# Fitting a minibinder to a LytTR-type domain

A binder for this site has to cover greasy side chains while getting along with the charged ones around them. Methionine, leucines and phenylalanines sit close to arginines and glutamate, so a side chain that suits one patch may be unwelcome next door.

The target is an HTH LytTR-type domain-containing protein from Lactobacillaceae, and the binder has 72 residues. All structures and binding effects here are computed predictions, with none measured in a lab.

Target sequence: MKVTYKQIDQSDTTVVVYARAQTDSVTNLIGYITEYNEGDNQIVIHENGRMSIIQISEIITVEVQNKDLTITTTSNIFHVRGALSKMMEKLTQHSFALVSQSATINLRYLDSLVASFSGTMTAHLKNGQQVAVSRRFVPLLRQRIKTLQTQK

Starting binder: GPFDPEELRRAIARIDSNPAHIAEIRRIQASAKSRFEFKELFMAYVYDLMGGNISEVNLRHAFFIVEERLNQ

Structure prediction before any mutation:
């Protein structure tokens, strides 16, 4: 496969795949490129009359209780109330995994998993936080970690 | 792993093999607080249905196919 950079006068990056046919290999490449996110790396929250900008790459956990979110980053903890579906949508293009009904973790900050007797696990994060992983998410989480280790 | 059209086809066939599977996916969609949560729950559910024999790439493709069908 040959990859070429060409500087052009436009704000958006475009990818064109030239191939003899759309084989399974070409389709897989297009899928990888489509999942690449070069754009929206920030979320804006309002907390106690204050507007804050959060870098998505710095988010370690997002925890939910009722309609309240606790966002833990590398430097701060934010508390957000209200409808948050649009904010959570931005996480779909990053290395986040839902690990229980109340907790989402950034796999980039995962340090280790510790098994329990019940078939659940505890995720130990690089900031020292420990997050319970519900049984239903354990198999997919193990696969995701395996994939990240082989890619890195 | 890489995209695998045969694996994707088997996942869709597994979902379609029992009306209870689509019913569960509709319940997940209705209860999810966001599309992110819906996608994550869908992938965990289908991963289990496949006995762990599906890559995340194909889980994401299956999600897009099934979501499109549900939103018709």
């Amino acid at each position: 496969m040959k990859v070429t950079y060409k500087q052009i006068d436009q704000s958006d990056t475009t990818v064109v795949v030239y191939a003899r046919a759309q084989t399974d290999s070409v389709t897989n490449l297009i899928g990888y490129i489509t999942e690449y996110n070069e754009g929206d790396n920030q979320i804006v929250i309002h907390e106690n009359g204050r507007m804050s900008i959060i870098q998505i790459s710095e988010i370690i956990t997002v925890e939910v209780q009722n309609k309240d979110l606790t966002i833990t980053t590398t430097s701060n903890i934010f508390h957000v109330r209200g409808a948050l579906s649009k904010m959570m949508e931005k996480l779909t293009q990053h290395s986040f995994a839902l690990v229980s009904q109340s907790a989402t973790i950034n796999l980039r900050y995962l340090d280790s998993l510790v098994a329990s007797f019940s078939g659940t696990m505890t995720a130990h994060l690089k900031n020292g936080q420990q997050v319970a992983v519900s049984r239903r998410f354990v198999p997919l989480l193990r696969q995701r970690i395996k994939t990240l280790q082989t890619q890195k | 792993g890489p995209f695998d059209p045969e694996e994707l086809r088997r996942a869709i066939a597994r979902i379609d093999s029992n009306p209870a599977h689509i019913a569960e996916i509709r319940r997940i969609q209705a209860s999810a607080k966001s599309r992110f949560e819906f996608k994550e729950l869908f992938m965990a559910y289908v991963y289990d249905l496949m006995g762990g024999n599906i890559s995340e790439v194909n889980l994401r493709h299956a999600f897009f196919i099934v979501e499109e069908r549900l939103n018709q």

Each design edits the running best, initially the starting binder, and is compared with it. Edits always refer to binder residues.

## 1. What does a negative charge do at position 58?

N58→D changes a helix 4 residue that has no steady contact with the target. Predicted binding is weaker, and the binder has no reliable placement. The contacts don't explain why.

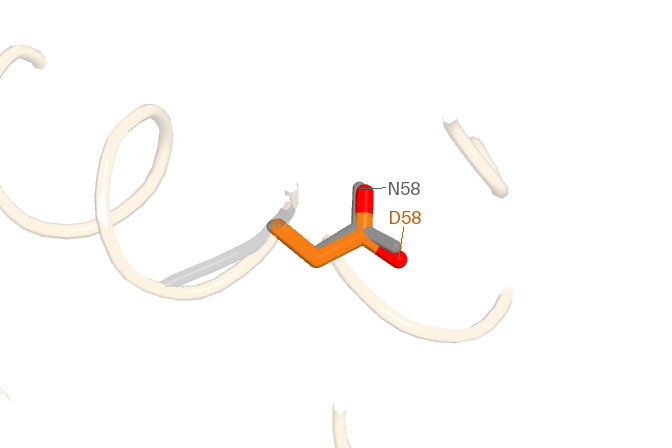
N58→D overlaid on the earlier pose, with the old side chain gray and the new one orange; target residues, blue in these close-ups, are too distant to appear. The close-ups each come from a single predicted structure, whose polar contacts are dashed; a bond that most other predictions lack is treated as absent in the text.

## 2. How does a bigger ring pair with a neutral amide?

This design combines F36→W and E56→Q. F36, on helix 3, nestles among the target's M88, L91, T92, F96 and T104, while E56, on helix 4, forms a salt bridge with target R144.

Computed binding goes down sharply, leaving no dependable pose. Crowding around the ring or loss of the charge pair could be responsible.

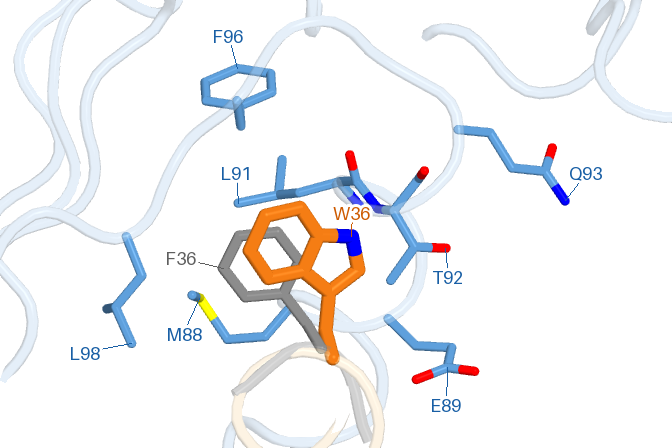
F36→W overlaid on the earlier pose, near target M88, L91, T92 and F96.

## 3. Do residues outside the interface matter?

Q29→R on helix 2 and E68→A on helix 4 replace residues with no lasting target contacts. The pair is expected to help, and becomes the running best.

R29 still makes no steady contact, and A68 only grazes target T27. Elsewhere, the binder's R35 and K39 gain salt bridges to target E35. A more positive binder may suit that acidic residue, though neither edit can be credited alone.

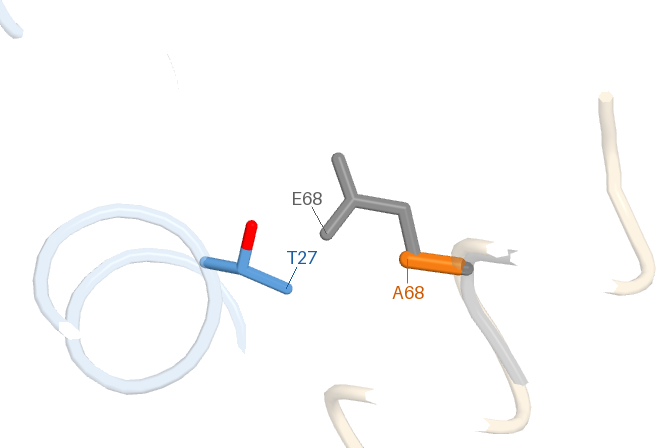
E68→A near target T27, with the old binder overlaid on the new pose.

## 4. What happens when an acid gets shorter?

E40→D removes one methylene from a helix 3 residue that rests against target L98, hydrogen-bonds to its backbone and pairs with target R144.

Predicted binding is much weaker, with no trustworthy pose. The charge is unchanged, so reach is the likely issue: aspartate may be too short to serve both partners.

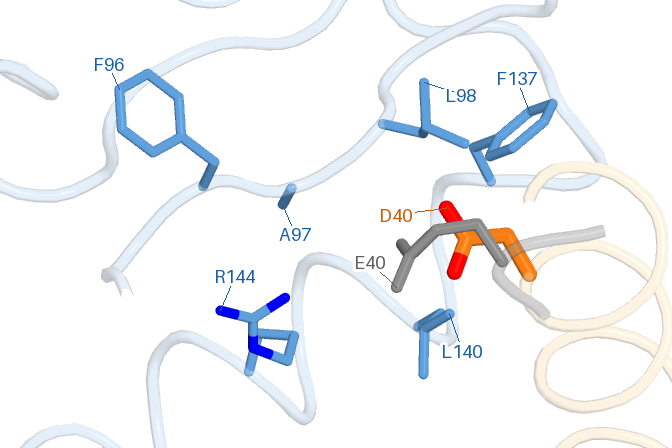
E40→D beside target F96, L98, F137 and R144.

## 5. How does an aromatic ring fare at position 39?

K39→Y replaces the helix 3 lysine that now pairs with target E35. The edit is expected to hurt badly, and the binder's placement becomes uncertain. The charge pair is necessarily lost, but the larger problem may be fitting a rigid, bulky ring here.

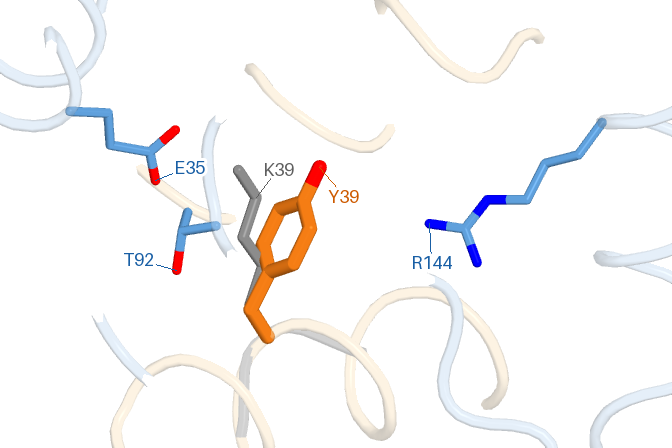
K39→Y overlaid on the earlier pose, near target E35, T92 and R144.

## 6. What if two charged residues turn neutral?

R35→F and E56→S each alter a salt bridge partner: binder R35 pairs with target E35, and binder E56 with target R144.

Computed binding falls steeply, and no convincing pose emerges. Phenylalanine may be a poor neighbour for an acid, and serine cannot match glutamate's charge or reach, but their effects can't be separated.

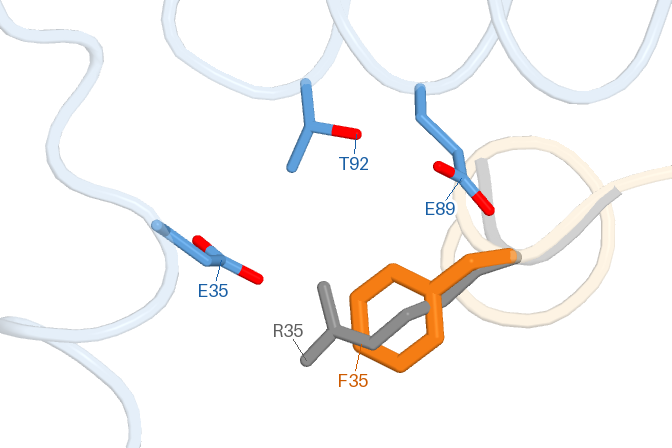
R35→F overlaid on the earlier pose, near target E35, E89 and T92.

## 7. What do two more methyl groups do at position 44?

A44→V enlarges a small helix 3 residue lying against target F137. Predicted binding is much stronger, making this the running best.

V44 keeps the F137 contact, and binder E56 gains a backbone hydrogen bond with target Q143. Valine probably fills the space beside the aromatic ring more snugly.

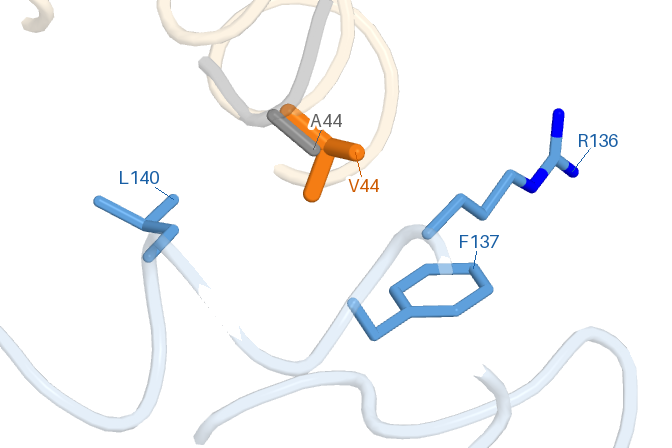
A44→V beside target R136, F137 and L140.

## 8. How do smaller side chains behave on helix 3?

R35→G removes an arginine that touches target E89 and pairs with target E35. V44→S puts a hydroxyl where valine meets target F137.

Together they are expected to hurt greatly, and the pose becomes unreliable. Glycine may loosen the helix and serine offers little nonpolar surface, so either could contribute.

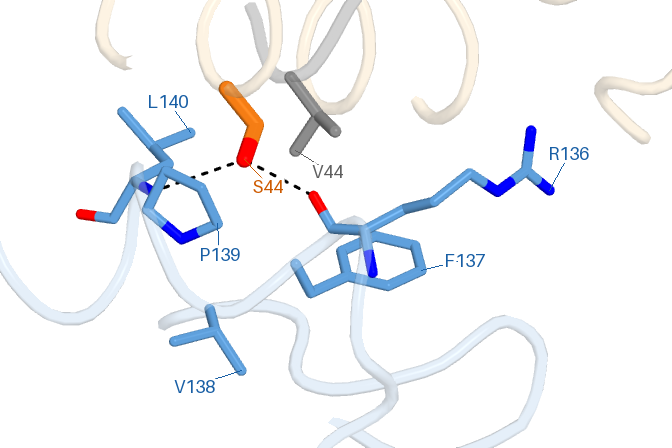
V44→S near target R136, F137, P139 and L140.

## 9. What follows from swapping a methionine and removing a ring?

This design makes M43→L and F64→G. M43, on helix 3, just brushes target L140 and R144. F64, on helix 4, lies against target N28, G31, Y32 and E35.

Computed binding goes up, and both edits join the running best.

L43 touches as lightly as methionine did, and G64 has no steady contact. Binder R35 and K39 lose their salt bridges to target E35, and binder H61 loses a hydrogen bond to target N28. Meanwhile, binder Y47 gains a hydrogen bond to target Q143, and K39 settles against target T92, near the like-charged R144. Releasing the patch around E35 may let helix 3 seat better, though the leucine could also matter.

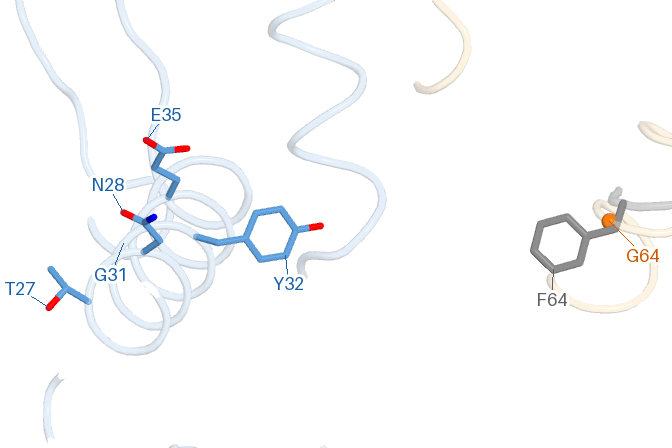
F64→G near target N28, G31, Y32 and E35.

## 10. What does a charge shift near target R144 do?

L43→D adds an acid where leucine skims target L140 and R144. R60→L removes a helix 4 positive charge close to that same arginine.

Predicted binding drops a long way, with no credible pose. The charges look complementary on paper, but aspartate may be costly to bury beside L140. Either edit could be the cause.

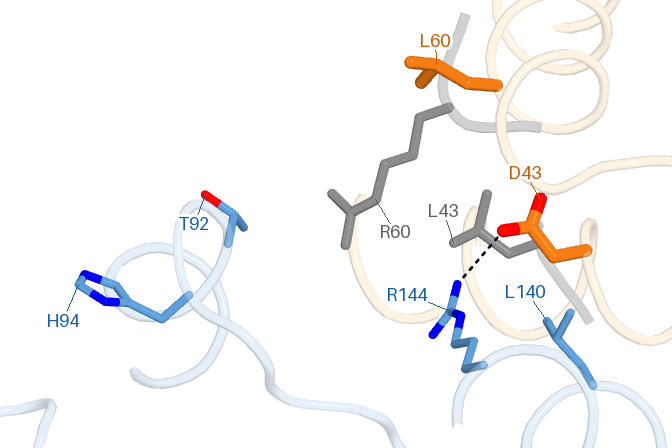
L43→D and R60→L near target T92, H94, L140 and R144.

## 11. How does valine compare with the ring at position 36?

F36→V shrinks the side chain held by target M88, L91, F96 and T104. Computed binding goes down heavily.

The pose shifts, and V36 touches target M88, E89 and T92. Binder E24 gains a salt bridge to target R136 and binder E37 meets S85 and M88, while R35 and K39 lose contacts. Valine seems too short to reach into the pocket.

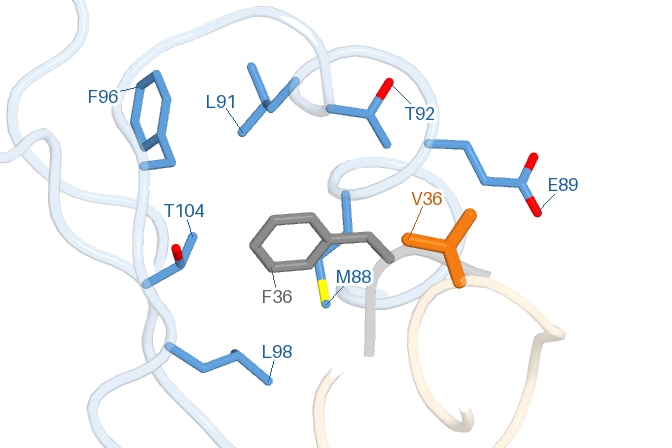
F36→V among target M88, L91, T92, F96 and T104.

## 12. What does tryptophan do there by itself?

F36→W, now alone, enlarges the ring that meets target M88, L91, F96 and T104. Predicted binding is far weaker.

W36 keeps those partners and adds target T92, L98 and a backbone hydrogen bond with E89, while binder K39 loses T92. More contacts need not mean a better fit: the larger ring may strain the packing.

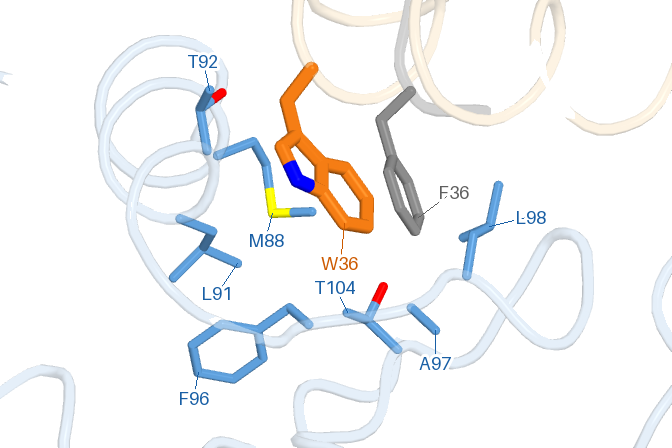
F36→W among target M88, L91, F96, L98 and T104.

## 13. Can aliphatic residues stand in at positions 39 and 47?

K39→V replaces the lysine touching target T92 near R144. Y47→L replaces a helix 3 tyrosine that covers target P139, L140 and Q143 and hydrogen-bonds to the last.

Computed binding is about the same, so the running best stays. V39 has no steady contact, and L47 keeps P139 and L140 but loses Q143. Binder F36 picks up target T92, and L43 packs more closely on L140. That packing, or relief of charge repulsion, may offset the losses.

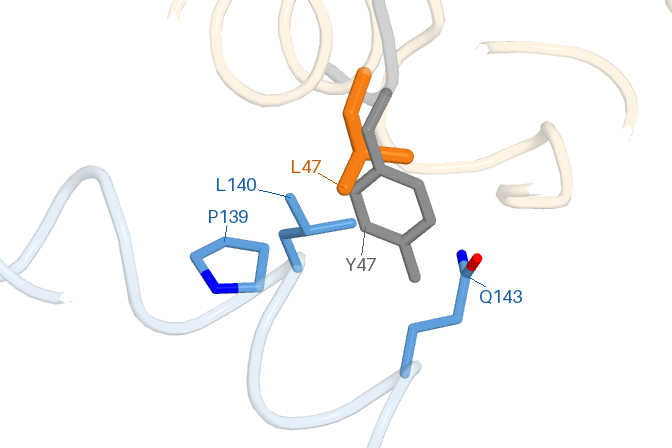
Y47→L beside target P139, L140 and Q143.

## 14. How does arginine fare at position 47?

Y47→R puts a positive charge where tyrosine meets target P139, L140 and Q143. This is expected to hurt severely, and no reliable pose is found. Proline and leucine probably want a nonpolar cover, and the target's nearby arginines may repel the charge.

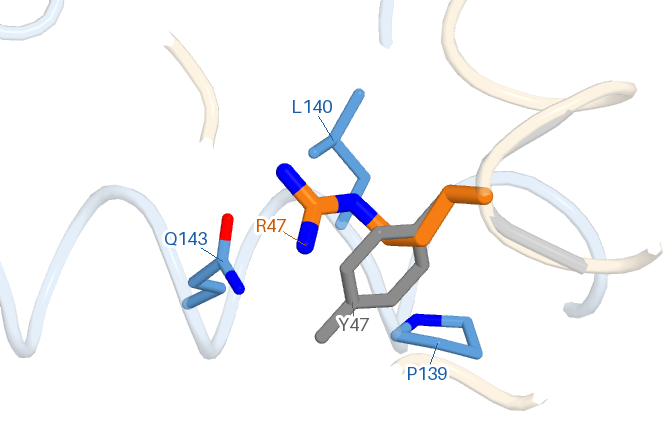
Y47→R overlaid on the earlier pose, near target P139, L140 and Q143.

## 15. What does an acid do at position 44?

V44→D replaces a valine that now touches both target R136 and F137. Predicted binding weakens greatly, and the placement is uncertain. Despite the neighbouring arginine, stripping water from a carboxylate beside F137 is probably too costly.

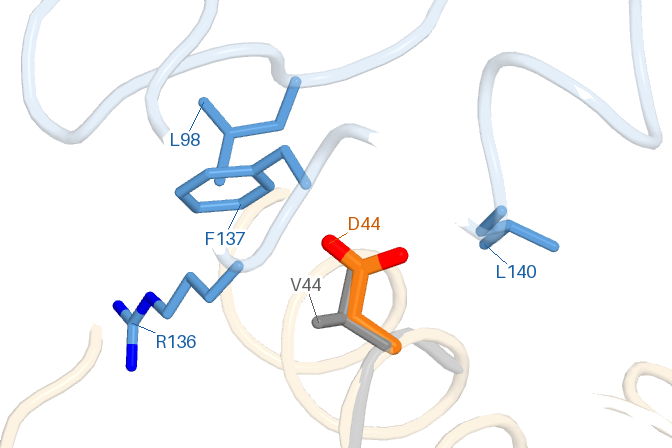
V44→D overlaid on the earlier pose, near target L98, R136, F137 and L140.

## 16. What about two swaps within the hydrophobic family?

F36→L changes the residue among target M88, L91, F96 and T104, and L43→I changes the one lightly touching target L140 and R144.

Computed binding goes down by a wide margin, without a dependable pose. Leucine may underfill the pocket, although isoleucine's branching could also disturb the helix.

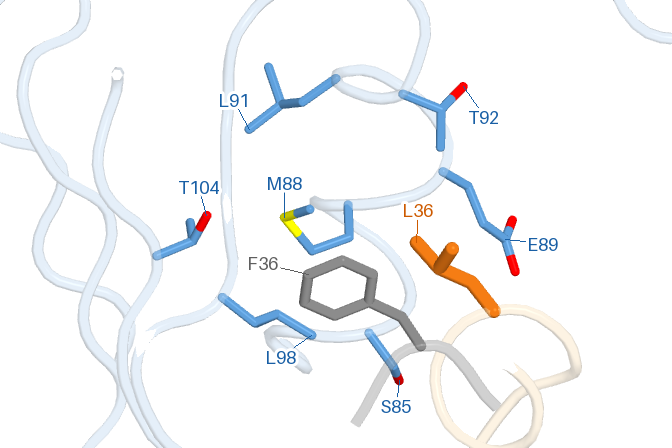
F36→L near target M88, L91, T92, L98 and T104.

## What this target wants

The overall best is design 9, carrying Q29→R, M43→L, A44→V, F64→G and E68→A. Its modelled interface is confident, and its predicted binding is much stronger than the starting binder's.

Final binder: GPFDPEELRRAIARIDSNPAHIAEIRRIRASAKSRFEFKELFLVYVYDLMGGNISEVNLRHAFGIVEARLNQ

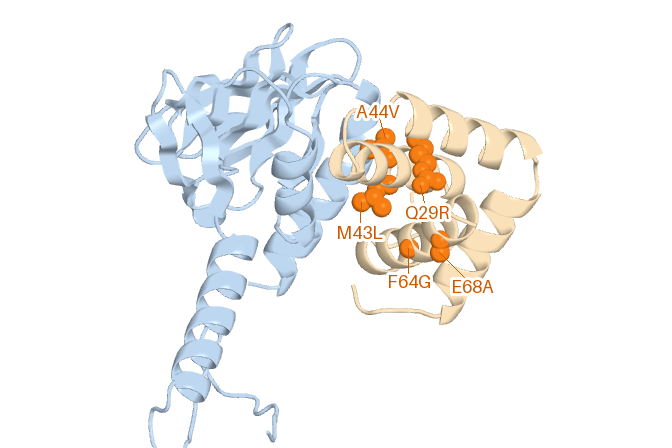
The final complex, with the target pale blue, the binder pale orange and the changed side chains as orange spheres.

The predictions favor an interface carried by binder helix 3. Position 36 wants phenylalanine in the pocket of target M88, L91, F96 and T104. Position 40 wants glutamate, long enough to reach both the target's L98 backbone and R144. Position 44 favors a compact hydrophobe, valine, against target F137, which binder L41 also touches. Position 47 suits tyrosine over target P139 and L140, with leucine tolerated alongside K39→V.

Binder E56 also pairs with target R144 and seems worth keeping, though it was never edited alone. Contacts around target E35 appear dispensable. The predictions argue against resizing F36, shortening E40, placing tyrosine at 39, or putting aspartate at 44 or arginine at 47, where nonpolar surfaces meet.